# Mutating a minibinder against a Polyporales DRBM domain-containing protein

The target is a DRBM domain-containing protein from Polyporales.

Target sequence: MAFPAAPPGTANSFFDRTGTHRFENPDHGGRKYLPQVNEWSVGTITWVCERSGGFDHLPQWDAYPVWRGEELKQFHASGQSKQRAKEDAAKKMATSGHC

Starting binder, our first reference: GEDFAEEYLSEVARRNGGDMEALENAFVRLARADPELARRYKRKKLRVLRRAMRRDEPEIRRREGLTPEEFEDYAREVLEDARDYREALLRRAQ

Structure prediction before any mutation:
């Protein structure tokens, strides 16, 4: 069964949650945050990636999660590849205290 | 040739203040007019990126905390996304 969307105009924003999930720490031999966050959300995250600028010799990609339709641009991150931008955005989300 | 493409796209970039949509549209127009030139331009820019990453490897490894092996994976990701980006624009031109 799909997760229900948060009701409009209520306190059911991602940021209203008290996070209880414990993520593995990639710096200590754990998995990367991106796959863990995707698993935690049970597939309810869409990752937005856009080429945001940079030079041909130093490209820039931006990424942020959209969780259950809520754009979480506070977790926006940038990198030279889509994967790096998403990994860094996922780290911000995973360490926010709201998962 | 490639000099024309570089001059044209550089002028678009300069006049539009880094507006990615304007640059993308200009590349698509170039690709519609001369598909082979656009492919050569893509390859040139990928070579420029590869060289820059090799030159900057020590700084990138320090900043990102990468071993030499991890740097090779990082560089491959960056180049693949850059290639795919240009390929998507070429498809849009068709």
């Amino acid at each position: 069964m799909a997760f229900p969307a948060a009701p409009p105009g209520t306190a059911n924003s991602f940021f209203d949650r008290t996070g209880t999930h414990r993520f593995e720490n990639p710096d200590h031999g754990g998995r990367k945050y991106l796959p863990q966050v995707n698993e935690w959300s049970v597939g309810t995250i869409t990752w937005v990636c856009e080429r945001s600028g940079g030079f041909d010799h130093l490209p820039q990609w931006d990424a942020y999660p959209v969780w259950r339709g809520e754009e979480l641009k506070q977790f926006h991150a940038s990198g030279q590849s889509k994967q790096r931008a998403k990994e860094d955005a996922a780290k911000k989300m995973a360490t926010s205290g709201h998962c | 040739g490639e000099d024309f493409a570089e001059e044209y796209l550089s002028e678009v970039a300069r006049r539009n203040g880094g507006d990615m949509e304007a640059l993308e549209n200009a590349f698509v127009r170039l690709a519609r007019a001369d598909p082979e030139l656009a492919r050569r331009y893509k390859r040139k820019k990928l070579r420029v990126l590869r060289r820059a990453m090799r030159r900057d490897e020590p700084e990138i490894r320090r900043r990102e905390g990468l071993t030499p092996e991890e740097f090779e994976d990082y560089a491959r990701e960056v180049l693949e996304d850059a290639r795919d980006y240009r390929e998507a624009l070429l498809r849009r031109a068709q």

None of these binders has been made or tested; all structures and binding effects are predictions.

## Helices 3 and 4 against the target

Problem: Binder A52, in helix 3, rests against target H57, while binder D84, in helix 4, has no steady target contact. Does A52->V + D84->E favour binding or disfavour it?

Solution: It is predicted to favour it, and this design becomes the reference. V52 only grazes target H57, E84 only grazes target K82, and binder K45 loses its salt bridge to target D56. These contacts do not explain the gain, and neither mutation can be credited alone.

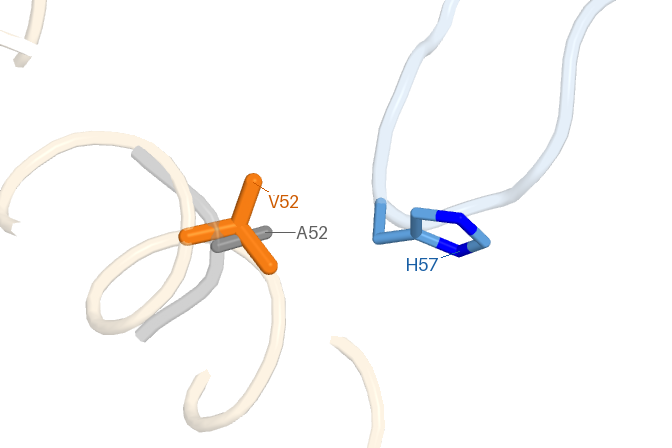
A52->V beside target H57, with the old side chain gray, the new one orange and the target blue. In every panel, a dashed line is a polar contact in that particular model; a bond that most other predictions lack is treated as absent in the text.

Problem: Binder E64 forms a salt bridge with target R84, and binder Y85 lies against target R51 and W61. Is there any binding benefit from E64->D + Y85->F?

Solution: No predicted benefit and no harm, so the reference stays. D64 keeps the salt bridge, and F85 keeps both partners. Target F55 gains contacts with binder F85, M20, L23 and F27, but binder L49 leaves target H57 and binder R63 loses its hydrogen bond to target Q80. Gains and losses may cancel.

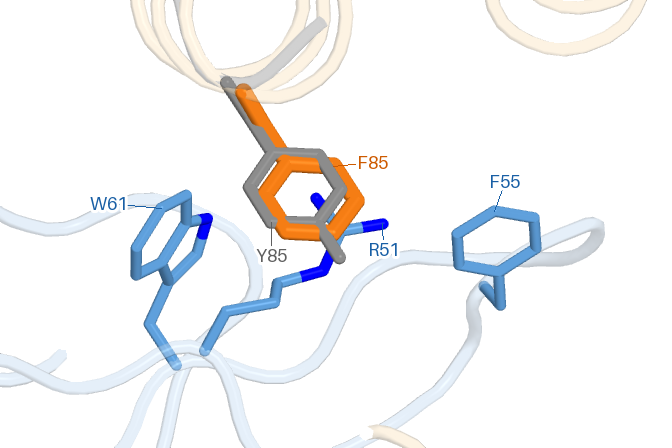
Y85->F with target R51, F55 and W61.

Problem: Binder L49 touches target H57, and binder E64 pairs with target R84. You need a binder at least as good as the reference. Does L49->Q + E64->D clear that bar?

Solution: No, it is predicted to fall far short, and the binder cannot be placed reliably. Since D64 is tolerated in the previous design, suspicion falls on replacing a hydrophobic leucine with polar glutamine, though that mutation is not isolated.

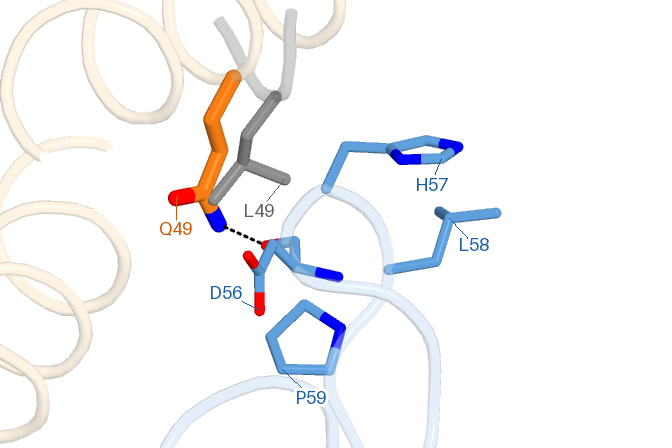
L49->Q with target D56, H57, L58 and P59.

Problem: Binder D81 nestles against target W61, S81 and K82 and hydrogen-bonds to the backbone of that lysine. Would D81->E help or hurt the interaction?

Solution: It hurts badly in the prediction, leaving no trustworthy bound arrangement. Glutamate keeps the charge but adds a methylene group. A backbone partner has little freedom to move, so the longer side chain probably overshoots a site that aspartate fits.

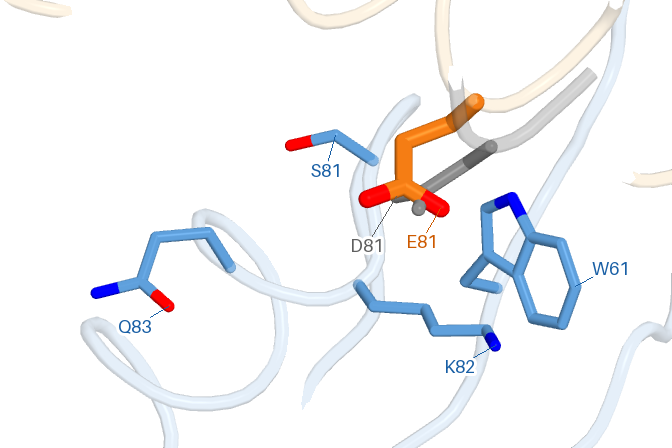
D81->E with target W61, S81, K82 and Q83.

Problem: Binder E64 pairs with target R84, and binder Y85 leans on target R51 and W61. Is there any binding penalty from E64->K + Y85->W?

Solution: None is predicted, and no bonus either, so the reference stays. The binder shifts: K64 touches and hydrogen-bonds to target Q80, while W85 keeps the tyrosine's partners. Binder L49, M53 and I60 gain contacts with target D56, H57 and L58 respectively, as binder K45, R63 and E77 lose theirs with target D56, Q80 and Q83. The new fit may compensate for the missing salt bridge.

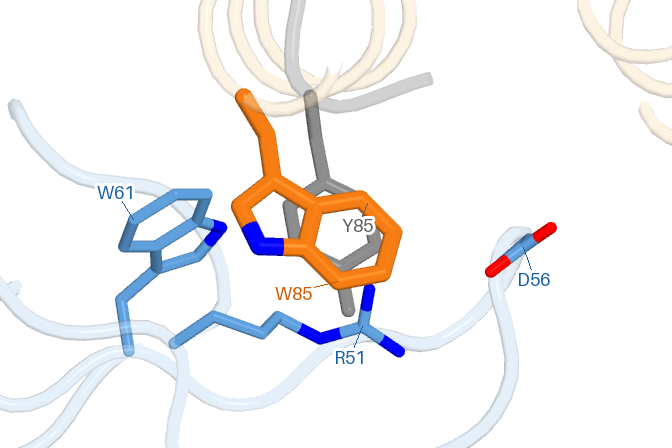
Y85->W with target R51, D56 and W61.

## Around target residues 80 to 84

Problem: Consider binder E64, the salt-bridge partner of target R84, on its own. Does E64->Q favour binding or disfavour it?

Solution: It strongly disfavours predicted binding. Q64 hydrogen-bonds to target Q80, binder R63 loses its own bond there, and other contacts rearrange. Losing the charge pair probably contributes, but the K64 design loses it too without net harm, perhaps because of its W85 or its shifted position.

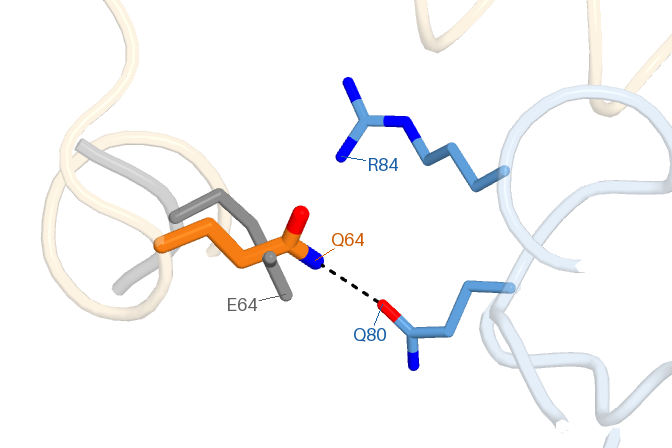
E64->Q with target Q80 and R84, the old binder overlaid on the new pose.

Problem: Binder E77 sits against target Q83, and binder Y85 against target R51 and W61. Does E77->S + Y85->N bring any binding benefit?

Solution: None. It is a large predicted liability, with no dependable model of the complex. Both side chains shrink. Designs with phenylalanine or tryptophan at binder position 85 hold up, so losing the aromatic ring is a plausible cause, although serine may share the blame.

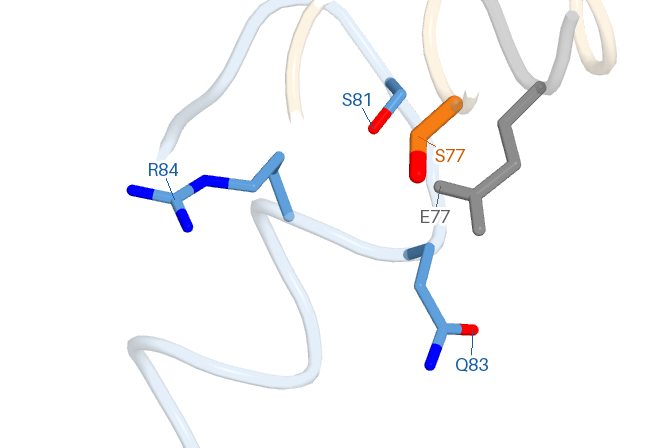
E77->S with target S81, Q83 and R84.

Problem: Binder E59, in helix 3, makes no lasting target contact, and binder E77 touches target Q83. Is E59->A + E77->H at least as good as the reference?

Solution: Yes, it surpasses it in predicted binding and becomes the new reference. A59 remains out of contact, and H77 still lies against target Q83. A ring may suit that glutamine's flat amide better than a carboxylate does, but this design cannot separate the two mutations.

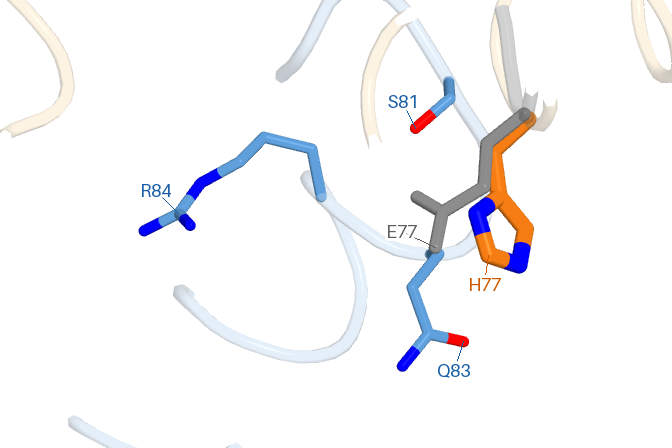
E77->H with target S81, Q83 and R84.

Problem: Binder D81 fits among target W61, S81 and K82, bonding to the lysine's backbone. Would D81->M help or hurt?

Solution: It is expected to hurt severely, and no credible binding position emerges. Methionine is longer and lacks the carboxylate. Together with the glutamate result, this suggests that the site needs both short reach and a good hydrogen-bond acceptor.

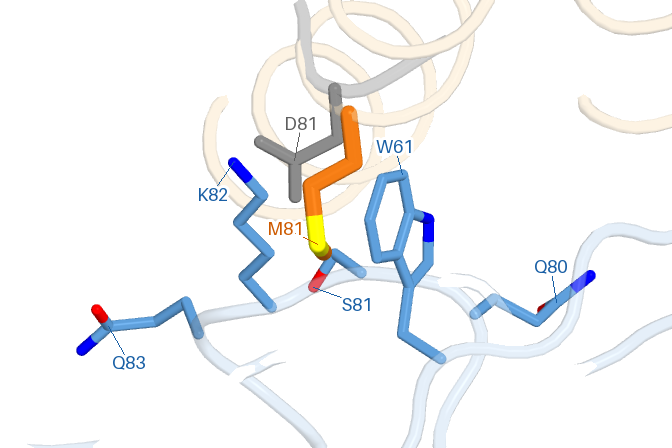
D81->M overlaid on the earlier design's pose, with target W61, Q80, S81, K82 and Q83.

Problem: Binder R63 hydrogen-bonds to target Q80. Does R63->N carry a binding penalty?

Solution: Yes, a predicted penalty. N63 has no steady contact with the target. Asparagine can form hydrogen bonds, but it is probably too short to span this gap. The earlier designs that lose this bond without net harm also gain contacts elsewhere.

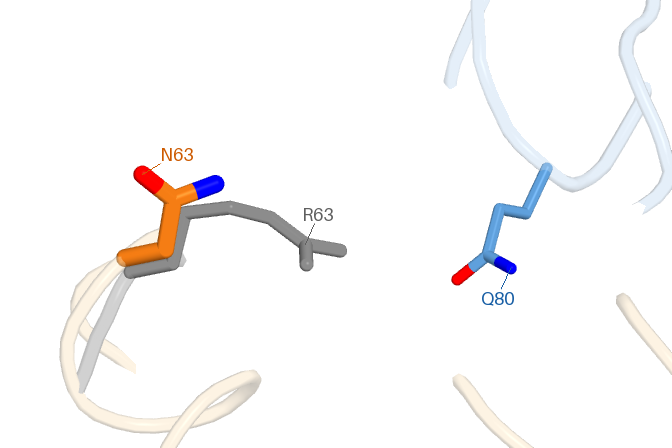
R63->N with target Q80.

Problem: Binder R63 bonds to target Q80, and in the current reference binder E84 forms a salt bridge with target K82. Does R63->W + E84->K favour binding or disfavour it?

Solution: It heavily disfavours computed binding, and the binder's placement becomes uncertain. A rigid, bulky ring replaces a flexible hydrogen-bond donor, and a positive charge replaces the partner of a target lysine. Either change could be responsible.

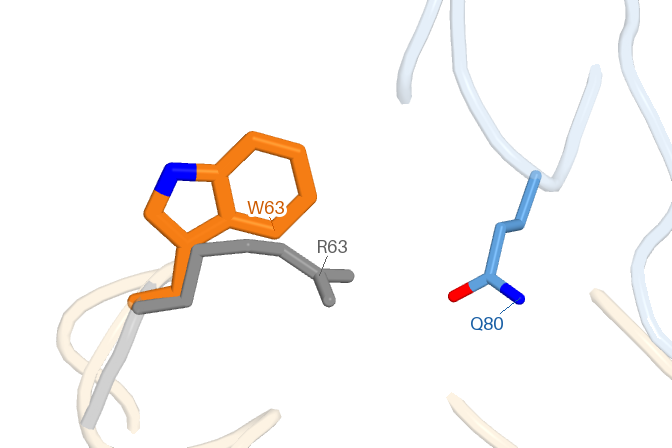
R63->W overlaid on the earlier design's pose, with target Q80.

Problem: Binder M20, in helix 2, covers target R51, S52 and G53, while binder D81 meets target W61, S81 and K82. Is there any binding benefit from M20->F + D81->E?

Solution: None. It is a major predicted liability, with no reliable structure of the complex. D81->E alone does much the same, so we learn only that F20 does not rescue it.

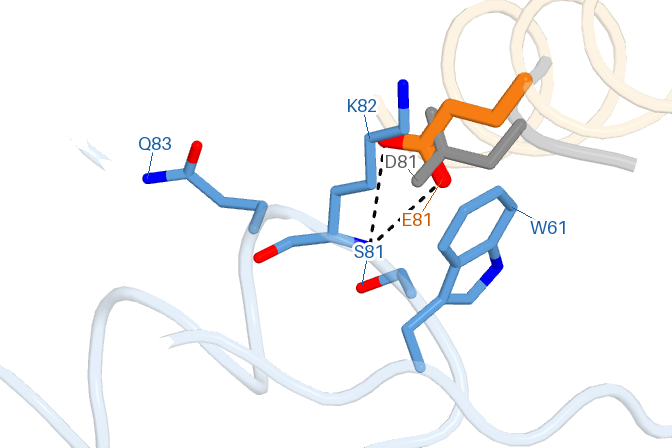
D81->E beside target W61, S81, K82 and Q83.

Problem: Binder L49 rests on target H57, and binder I60 just brushes target Q80. You need to match the reference or better it. Does L49->N + I60->V clear that bar?

Solution: No, its predicted binding falls far short. N49 touches target D56 and H57, and binder V78 gains target P59, but V60 is out of contact and binder R63 loses its bond to target Q80. Both designs with a polar amide at binder position 49 fare poorly, suggesting a hydrophobic preference, though each carries a second mutation.

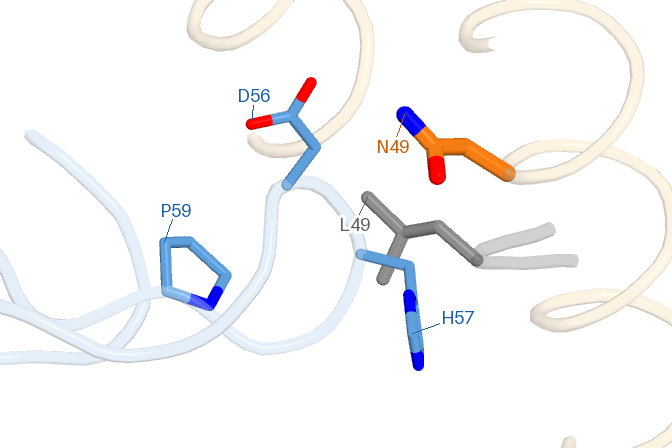
L49->N with target D56, H57 and P59.

Problem: Binder E64 pairs with target R84, while binder Y74 lies against that arginine and hydrogen-bonds to target Q80. Would E64->Y + Y74->Q help or hurt the interaction?

Solution: It greatly hurts modelled binding, and no convincing bound position remains. The pair removes both the opposite charge and the original ring beside target R84, which may explain the loss without showing which matters more.

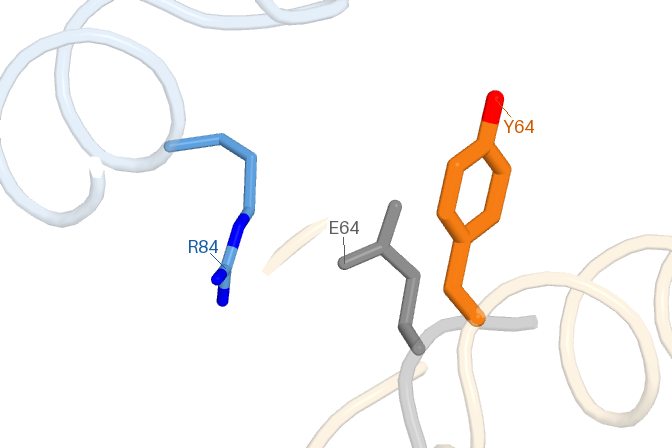
E64->Y overlaid on the earlier design's pose, with target R84.

Problem: Binder H77 lies against target Q83. Is there any binding penalty from H77->S?

Solution: Yes, a penalty is predicted. S77 makes only glancing contact with target S81 and Q83. Serine is probably too small to cover the surface that histidine does, and it is generally a weak helix former.

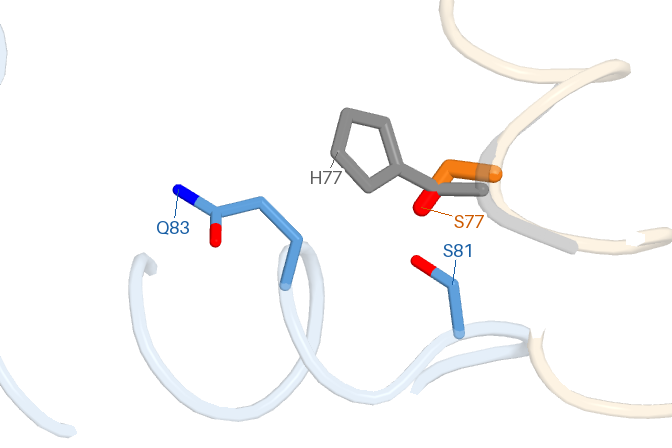
H77->S with target S81 and Q83.

## The target's F55 loop and Q83

Problem: Binder R86, in helix 4, forms a salt bridge with target D56. Does R86->Y favour binding or disfavour it?

Solution: It favours predicted binding, and this design becomes the reference. Y86 gives up the salt bridge and settles against target F55. Binder L9 also reaches that ring, and binder M20 and L23 meet target G54, while some contacts with target G53, D56 and H57 are lost. Enclosing a hydrophobic ring is probably worth more here than a charge pair that competes with water.

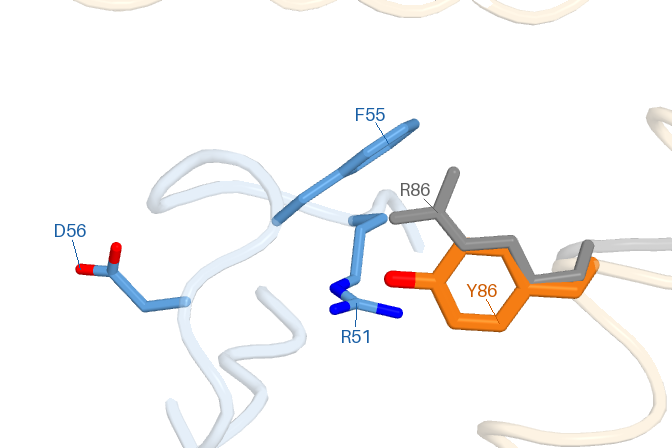
R86->Y with target R51, F55 and D56.

Problem: Binder H77 now both touches and hydrogen-bonds to target Q83. Is there any binding benefit from H77->E, a return to the starting residue?

Solution: None. It is a predicted liability. E77 still touches target Q83 but lacks the hydrogen bond. The loop contacts also rearrange, with binder L9 leaving target F55 and binder M20 and L23 leaving target G54. This single mutation supports a contribution from histidine itself, possibly through its hydrogen bond.

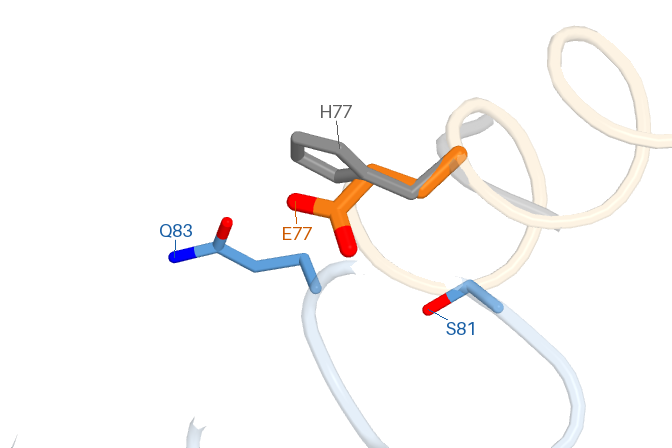
H77->E with target S81 and Q83.

Problem: Binder K45 hydrogen-bonds to the backbone of target F55, and binder V52 now presses against target H57 and L58. Is K45->F + V52->A at least as good as the reference?

Solution: No, it is predicted to fall short. F45 touches target D56 and H57, but its side chain cannot donate a hydrogen bond, and A52 has no steady contact. Binder Y86 picks up a bond to the target F55 backbone, while binder M20 and L23 leave target G54. Either mutation may loosen the fit around the loop.

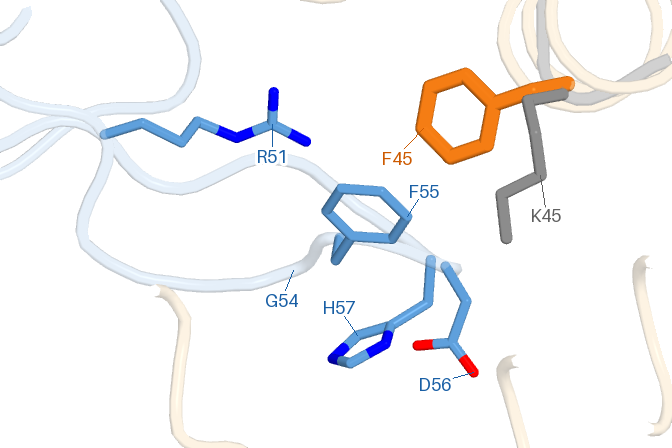
K45->F with target R51, G54, F55, D56 and H57.

## The whole interface

The best design carries A52->V + E59->A + E77->H + D84->E + R86->Y. Its predicted binding is far better than that of the start, and its interface is modelled with confidence.

Final sequence: GEDFAEEYLSEVARRNGGDMEALENAFVRLARADPELARRYKRKKLRVLRRVMRRDEPAIRRREGLTPEEFEDYARHVLEDAREYYEALLRRAQ

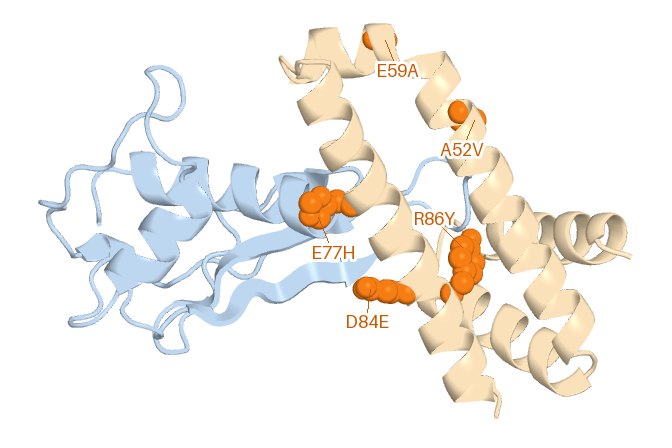
The final complex, with the target pale blue, the binder pale orange and the side chains that differ from the start as orange spheres.

Around target residues 80 to 84, the predictions favour polar side chains with a precise reach. The clearest case is binder D81, bonded to the backbone of target K82. They also favour binder H77 against target Q83, the long donor R63 reaching target Q80, and acidic E64 opposite target R84, with binder Y74 alongside.

At the target's loop, the predictions favour a hydrophobic cradle. Binder L9, L23, F27, Y41, Y85 and Y86 surround target F55, while binder K45 bonds to its backbone. Of these, only Y86 is supported by a single mutation. Binder V48, L49 and V52 cover target H57 through P59, and binder position 85 appears to accept different aromatic rings against target R51 and W61.

On the binder, the predictions argue against lengthening D81, shortening R63, putting glutamine at 64, or replacing H77 with serine or glutamate. With less certainty, because the evidence comes from paired mutations, they also argue against polar amides at positions 49 and 85.